# Fitting a nanobody to a cyanobacterial DUF4327 protein

How does a binder cover exposed greasy side chains when charged groups lie right beside them? That is the problem posed by this largely helical site on a DUF4327 domain-containing protein from Nostocales, where tryptophan and leucine mingle with lysine and aspartate. Every structure and binding change here is a computational prediction, not an observation.

Target sequence: MIQQVIHPMVKLQRNVQSLVESNIIKPNDRIWKIALLYGDEWQHWKQELLDFGFSTQDPIGDLLAVEKWDDD

Starting nanobody: QVQLQESGGGLVQAGGSLRLSCAASAALSSIAAMGWYRQAPGKERAAAAAAYDGGPDYAADSVKGRFTISRDNAKNTVYLQMNSLKPEDTAVYYCAAIAWSNLDTIYWGQGTQVTVSS

This is the structural model for those sequences.
Amino acid sequence: MIQQVIHPMVKLQRNVQSLVESNIIKPNDRIWKIALLYGDEWQHWKQELLDFGFSTQDPIGDLLAVEKWDDD
Amino acid sequence: QVQLQESGGGLVQAGGSLRLSCAASAALSSIAAMGWYRQAPGKERAAAAAAYDGGPDYAADSVKGRFTISRDNAKNTVYLQMNSLKPEDTAVYYCAAIAWSNLDTIYWGQGTQVTVSS
Repeated sequence: MIQQVIHPMVKLQRNVQSLVESNIIKPNDRIWKIALLYGDEWQHWKQELLDFGFSTQDPIGDLLAVEKWDDD
Repeated sequence: QVQLQESGGGLVQAGGSLRLSCAASAALSSIAAMGWYRQAPGKERAAAAAAYDGGPDYAADSVKGRFTISRDNAKNTVYLQMNSLKPEDTAVYYCAAIAWSNLDTIYWGQGTQVTVSS
């Protein structure tokens, strides 16, 4: 079985989905709410989100709804 | 701008308790979220606990049930109550905040040392 290479944004989605499933955050919360859970890494993830066209004031549900990440 | 100053660190025996304070330069009503991070020797700084305005608190698995965040709005201060301390809790503890006026920025304190001896 060939090991799948996971896009970095899929790793972010999975972690955020886990936080929703644990009731720490909700899908209608805004993306900036995850900042304190990432700490020093938040500036990196914020920039990745912006590069993919997100605003940190978008709903977390919008991030979770992405099915495919393209590196344009 | 929000300035944060931690205090209350020190040396404590394993099994003991300690309460850290984080004094904010602005009213707590202006702060959307507060968190506590720690950096153990030779490791990266990691989230220990966080509290969001209107939401449930977060705690890392390693500290669940032992660490609790609380607030005193009159003193513009957030606390981290640490119970059942273990030597592996030894770290520099940092307070962090997000203000409603600037949701894209995390403001950091300078840190306070907590040392847990056996």

Residues are numbered sequentially along each chain, not by an antibody scheme. Mutations are always in the binder, and each design is built on and compared with the incumbent, the best so far.

## CDR1 and CDR3 around target L36

The first design combines M34V, T105N and I106L. Binder M34 grazes target L36, T105 has no steady partner, and I106 lies against target A35, L36, G39 and W42. Is predicted binding better, worse or equivalent?

Better, and this becomes the incumbent. V34 and L106 keep their predecessors' contacts, while N105 hydrogen-bonds to target Q43 and K46. Binder A50 also gains contact with target L36, and the D104 backbone bonds to target W42. The asparagine amide plausibly helps, though its share is not isolated.

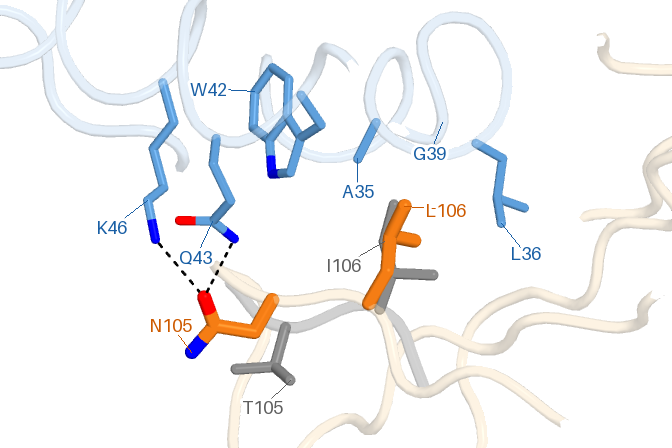
I106L and T105N beside target L36, W42, Q43 and K46, with old side chains gray, new ones orange and target residues blue. In every panel, a dashed line is a polar contact in that particular model; the text goes by what most predictions agree on, which may be fewer bonds.

Binder G35 only brushes target L36. Is the G35L variant predicted to bind more strongly?

No, far more weakly. No reliable bound arrangement emerges, suggesting that leucine fits poorly where glycine had no side chain to accommodate.

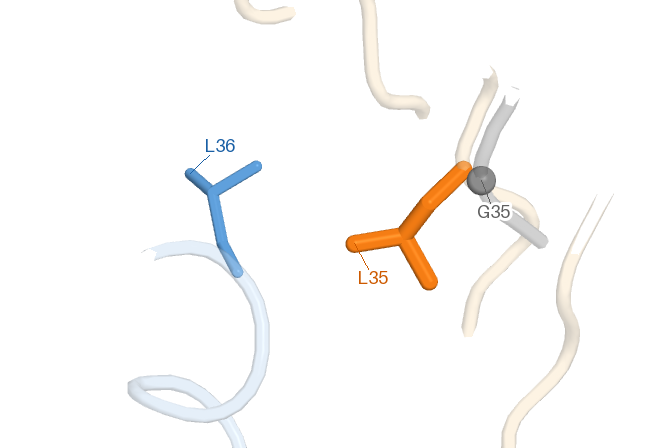
G35L beside target L36.

Next come G35Y, P56D and I98V. Binder G35 skims target L36, P56 skims target N23 and I24, and I98 rests on target W32 and L36. Would you call the prediction better, worse or a tie?

Worse. Y35 reaches target L36 and D56 forms a salt bridge with target K26, but V98 and binder A33, A50 and Y52 all lose their packing against L36. The new contacts seem not to repay that disruption.

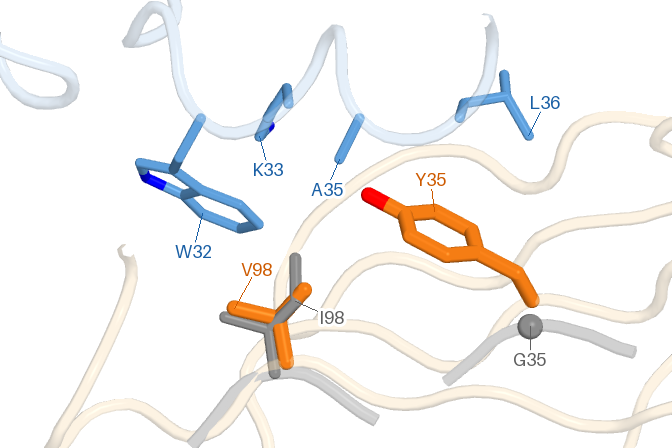
I98V and G35Y near target W32, A35 and L36.

G35Q puts a polar side chain at the same glycine on the fringe of target L36. Does the model class it as affinity-enhancing, affinity-reducing or neutral?

Strongly affinity-reducing, with no dependable pose. Leucine, tyrosine and glutamine all appear in poorer designs, so this spot probably favors staying empty.

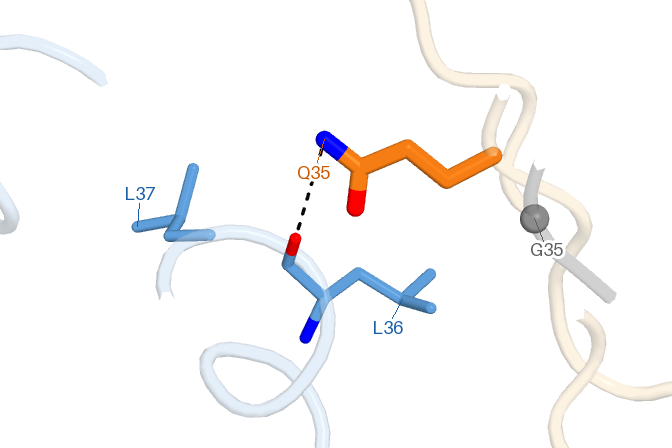
G35Q near target L36 and L37.

## CDR2 and CDR1 beside target K33 and L36

Binder Y52 leans on target K33 and L36 and hydrogen-bonds to the K33 backbone. Does Y52W weaken predicted binding?

No, it strengthens it, and W52 is carried forward. Tryptophan keeps those interactions and adds target I24 and L37, although binder W108 slips off target D40. The broader ring likely covers more nonpolar surface while still offering a hydrogen-bond donor.

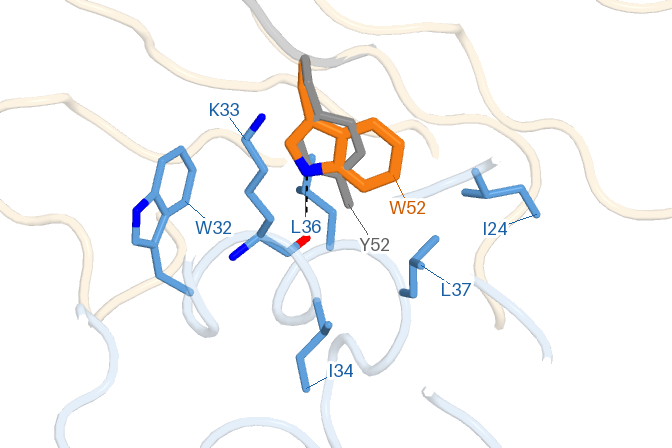
Y52W among target I24, K33, L36 and L37.

Binder A33 sits against target L36. Would A33F be a step backward in the model?

Yes, a large one, leaving no trustworthy complex. A methyl group already reaches the target here, so a phenyl ring probably crowds it.

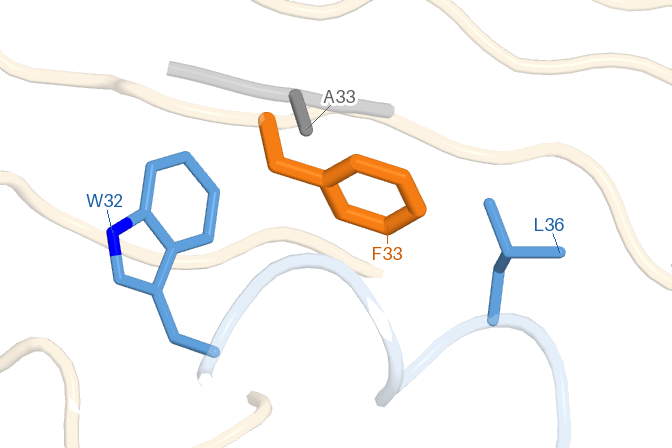
A33F beside target W32 and L36.

## Along CDR3

L103E, D104G and L106Y arrive together. Binder L103 covers target W32, D104 hydrogen-bonds to target W42, K46 and T56, and L106 meets target A35, L36 and G39. Is the expected result better, worse or equivalent?

Far worse, and the pose is unresolved. Charge against a tryptophan, a floppier backbone and extra bulk at 106 could each be responsible.

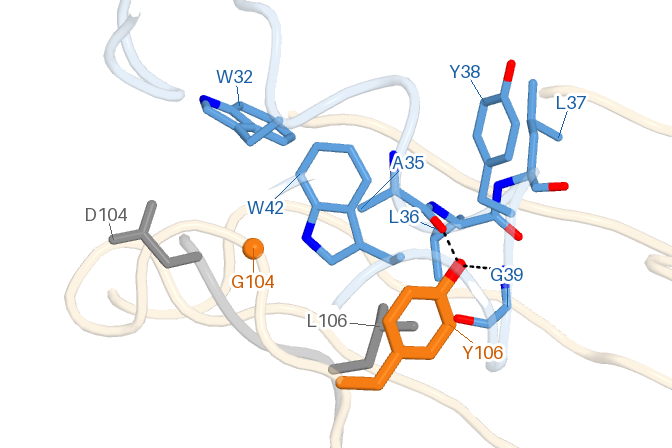
L106Y and D104G near target A35, L36, G39 and W42.

Neither binder A99 nor N102 touches the target consistently. Do A99L and N102D together make a stronger predicted binder?

Yes, and both join the incumbent. The new residues make no lasting contact either, so the contacts do not explain the gain. An effect on loop shape is possible.

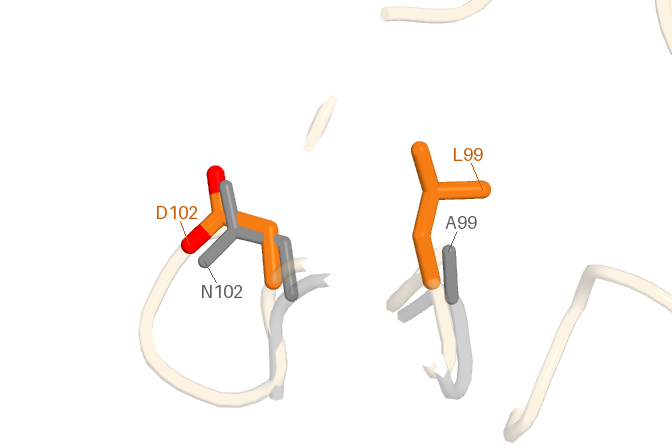
A99L and N102D, with no target residue close enough to draw.

Binder I98 presses on target W32 and L36, and N105 hydrogen-bonds to target Q43 and K46. With I98V and N105L, is the computed verdict better, worse or a tie?

Worse by a wide margin. V98 retains both partners, but L105 merely grazes Q43. Leucine's side chain cannot hydrogen-bond, which is a likely cause, though the shorter valine may also cost something.

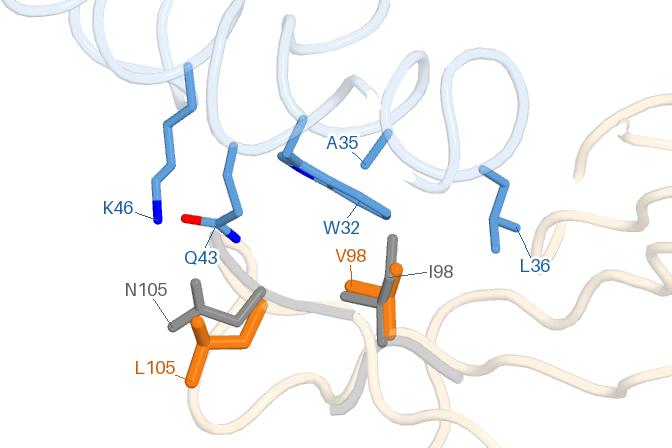
I98V and N105L near target W32, L36, Q43 and K46.

## CDR2 near target I24 and L37

Binder A51 has only a glancing contact with target L36, while Y58 lies across target I24 and L37. Are A51R and Y58F together predicted to enhance affinity, reduce it or be neutral?

Roughly neutral, so the incumbent stays. R51 remains marginal and F58 keeps both partners, suggesting that the tyrosine hydroxyl contributes little.

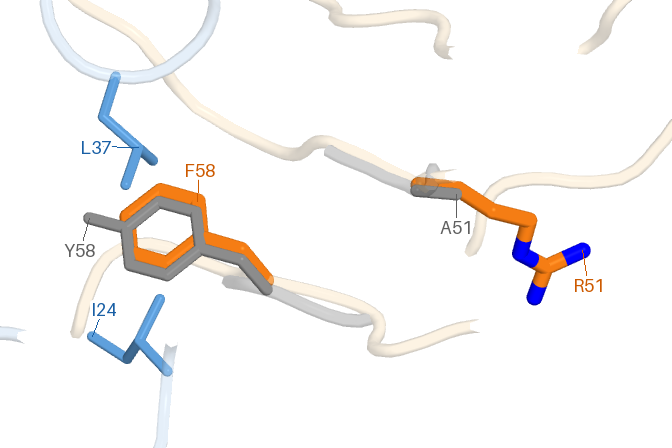
Y58F and A51R near target I24 and L37.

Y58L removes the ring that lies on target I24 and L37. Does that weaken predicted binding?

No, binding looks about the same, and the incumbent keeps Y58. Leucine holds on to I24 alone, so this patch seems content with modest hydrophobic cover.

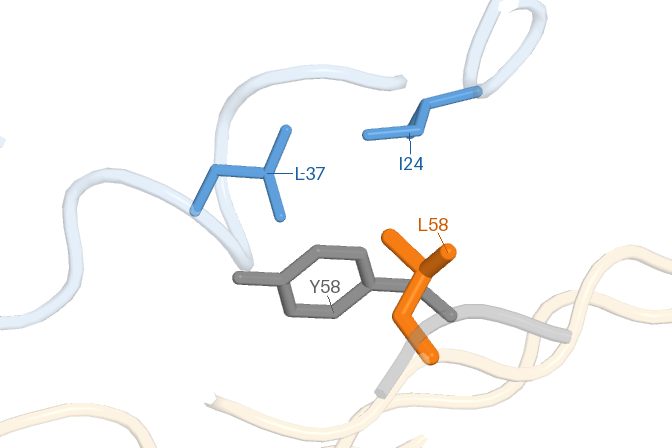
Y58L beside target I24 and L37.

## The loops surrounding target W32 and L36

This design carries A33I, I98Y and N105S. Binder A33 touches target L36, I98 touches target W32 and L36, and N105 bonds to target Q43 and K46. Would the model see a step backward?

Yes, predicted binding falls sharply, without a credible pose. Two larger side chains may crowd L36, and serine may be too short for asparagine's bonds.

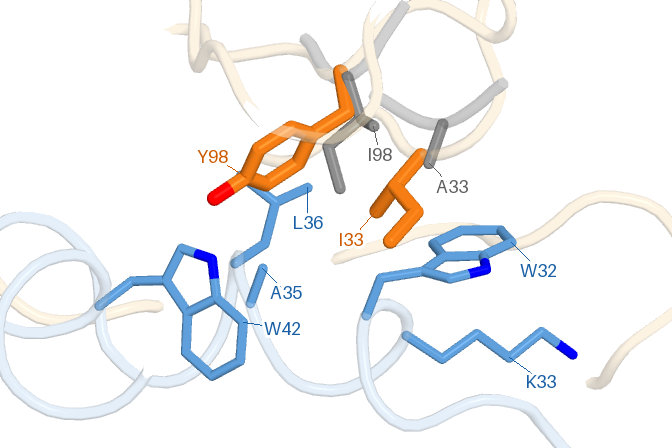
I98Y and A33I near target W32, A35 and L36.

Now consider L103D, D104E and N105Q. Binder L103 rests on target W32, D104 engages target W42, K46 and T56, and N105 bonds to target Q43 and K46. Is modelled binding better, worse or equivalent?

Much worse. D103 hydrogen-bonds to target W32 and Q57, and the E104 backbone bonds to Q43 and K46 instead of W42. However, Q105 loses asparagine's bonds and binder L106 leaves W42. The new polar contacts may not cover the cost of stripping water from a carboxylate beside W32.

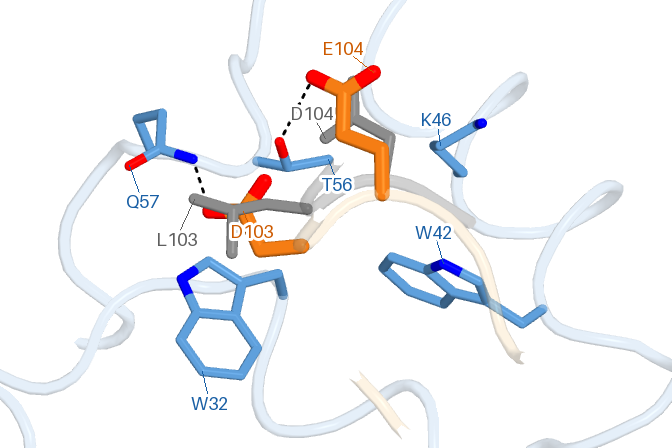
D104E and L103D among target W32, W42, K46, T56 and Q57.

Binder G35 and P56 lightly touch target L36 and I24 respectively, and Y58 covers target I24 and L37. Do G35D, P56G and Y58V yield a stronger predicted binder?

No, a far weaker one with no convincing placement. Given the earlier results at 35, aspartate beside L36 is the leading suspect, though the other mutations may contribute.

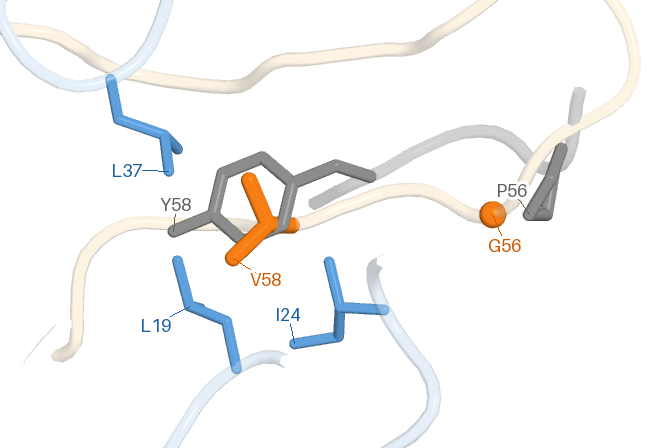
Y58V and P56G near target I24 and L37.

A32K, A50R and L106F alter binder residues that meet target W32, target L36 and the target's A35, L36, G39 and W42 patch, respectively. Is the prediction better, worse or a tie?

Far worse, and the model cannot settle on a complex. Long, charged side chains probably fit badly where alanines faced nonpolar surface, and F106 adds bulk too.

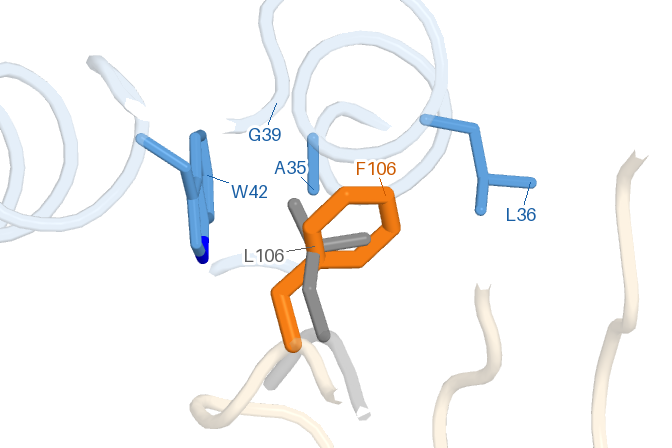
L106F beside target A35, L36, G39 and W42.

Binder G35 and A96 both skirt target L36, and L103 sits on target W32. Does the model find G35K, A96P and L103V affinity-enhancing, affinity-reducing or neutral?

Heavily affinity-reducing, with the binding mode uncertain. Lysine fills position 35 with a charge, proline may distort the base of CDR3, and valine has less reach. Their effects cannot be separated.

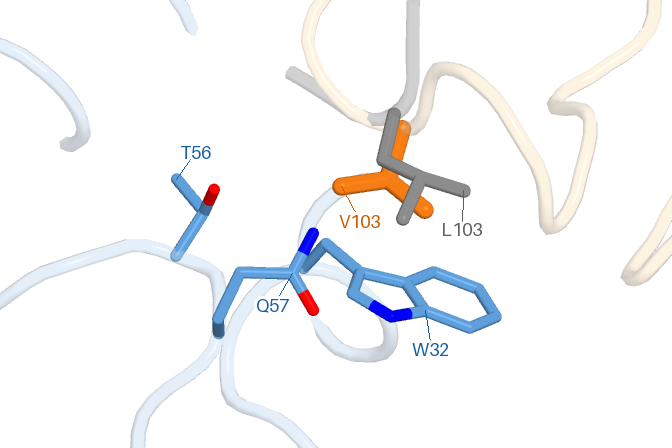
L103V near target W32, T56 and Q57.

Binder A50 contacts target L36, I98 contacts target W32 and L36, and L106 spans target A35, L36, G39 and W42. Do A50V, I98W and L106F weaken predicted binding?

Yes, greatly. V50 stays on L36, but W98 trades W32 for A35 and F106 loses L36. Binder D104 and N105 lose hydrogen bonds to target W42 and Q43, despite framework gains at target D40. The added bulk seems to displace CDR3.

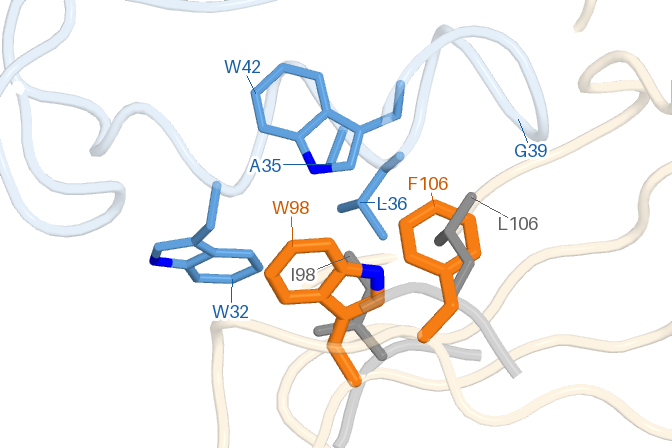
L106F and I98W near target W32, A35, L36 and W42.

Another design combines I98L, D104Y and L106I. Binder I98 meets target W32 and L36, D104 engages target W42, K46 and T56, and L106 covers target A35, L36, G39 and W42. Would this be a predicted step backward?

No, a step forward, and it becomes the incumbent. L98 lies on W32 and A35, while I106, the starting residue restored, keeps all four partners. Y104 retains the backbone bond to W42 and rests against K46, and binder L103 now bonds to T56 through its backbone. Some contacts with target L36 and Q43 are lost. Aliphatic residues of unchanged size may let the loop resettle while tyrosine covers the lysine's hydrocarbon stem, but no mutation is tested alone.

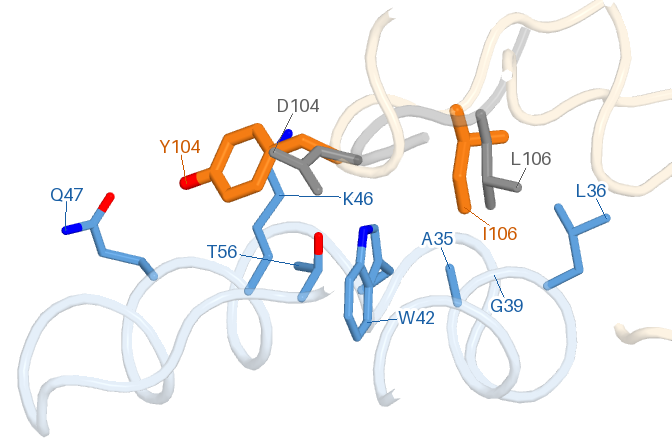
D104Y and L106I near target L36, G39, W42 and K46.

## What the target wants

That design is the overall best, predicted to bind far better than the start and with a confidently modelled interface. It carries M34V, Y52W, I98L, A99L, N102D, D104Y and T105N.

Final nanobody: QVQLQESGGGLVQAGGSLRLSCAASAALSSIAAVGWYRQAPGKERAAAAAAWDGGPDYAADSVKGRFTISRDNAKNTVYLQMNSLKPEDTAVYYCAALLWSDLYNIYWGQGTQVTVSS

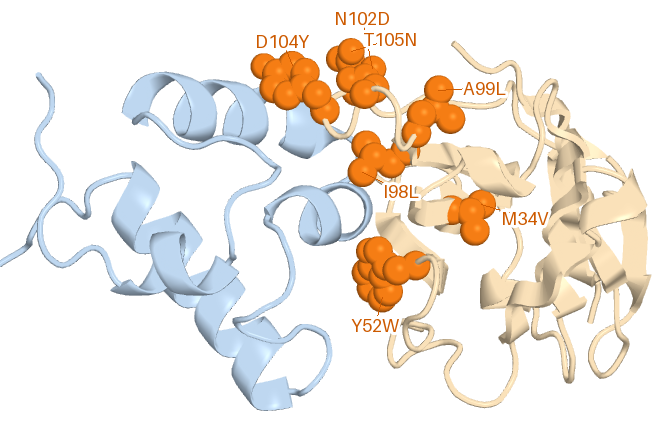
The final complex, with the target pale blue, the binder pale orange and side chains that differ from the start as orange spheres.

The predictions favor closely fitted nonpolar cover for the target's W32 and its A35, L36, G39 and W42 patch. The binder supplies this with leucine or isoleucine at 98 and 106, leucine at 103, W100, and small residues at 32, 33 and 50, with glycine at 35. Tryptophan at 52 is the clearest single gain, while 58 tolerates tyrosine, phenylalanine or leucine.

At the polar rim, the predictions favor N105 bonding to target K46 and a backbone bond from binder 104 to target W42. Framework Y37 bonds to the target's L36 backbone and R45 pairs with target D40, though neither is varied.

They disfavor a side chain at 35 or bulk at 33. On the evidence of combined mutations only, they also argue against aromatic rings at 98 or 106 and charges facing target W32 or L36.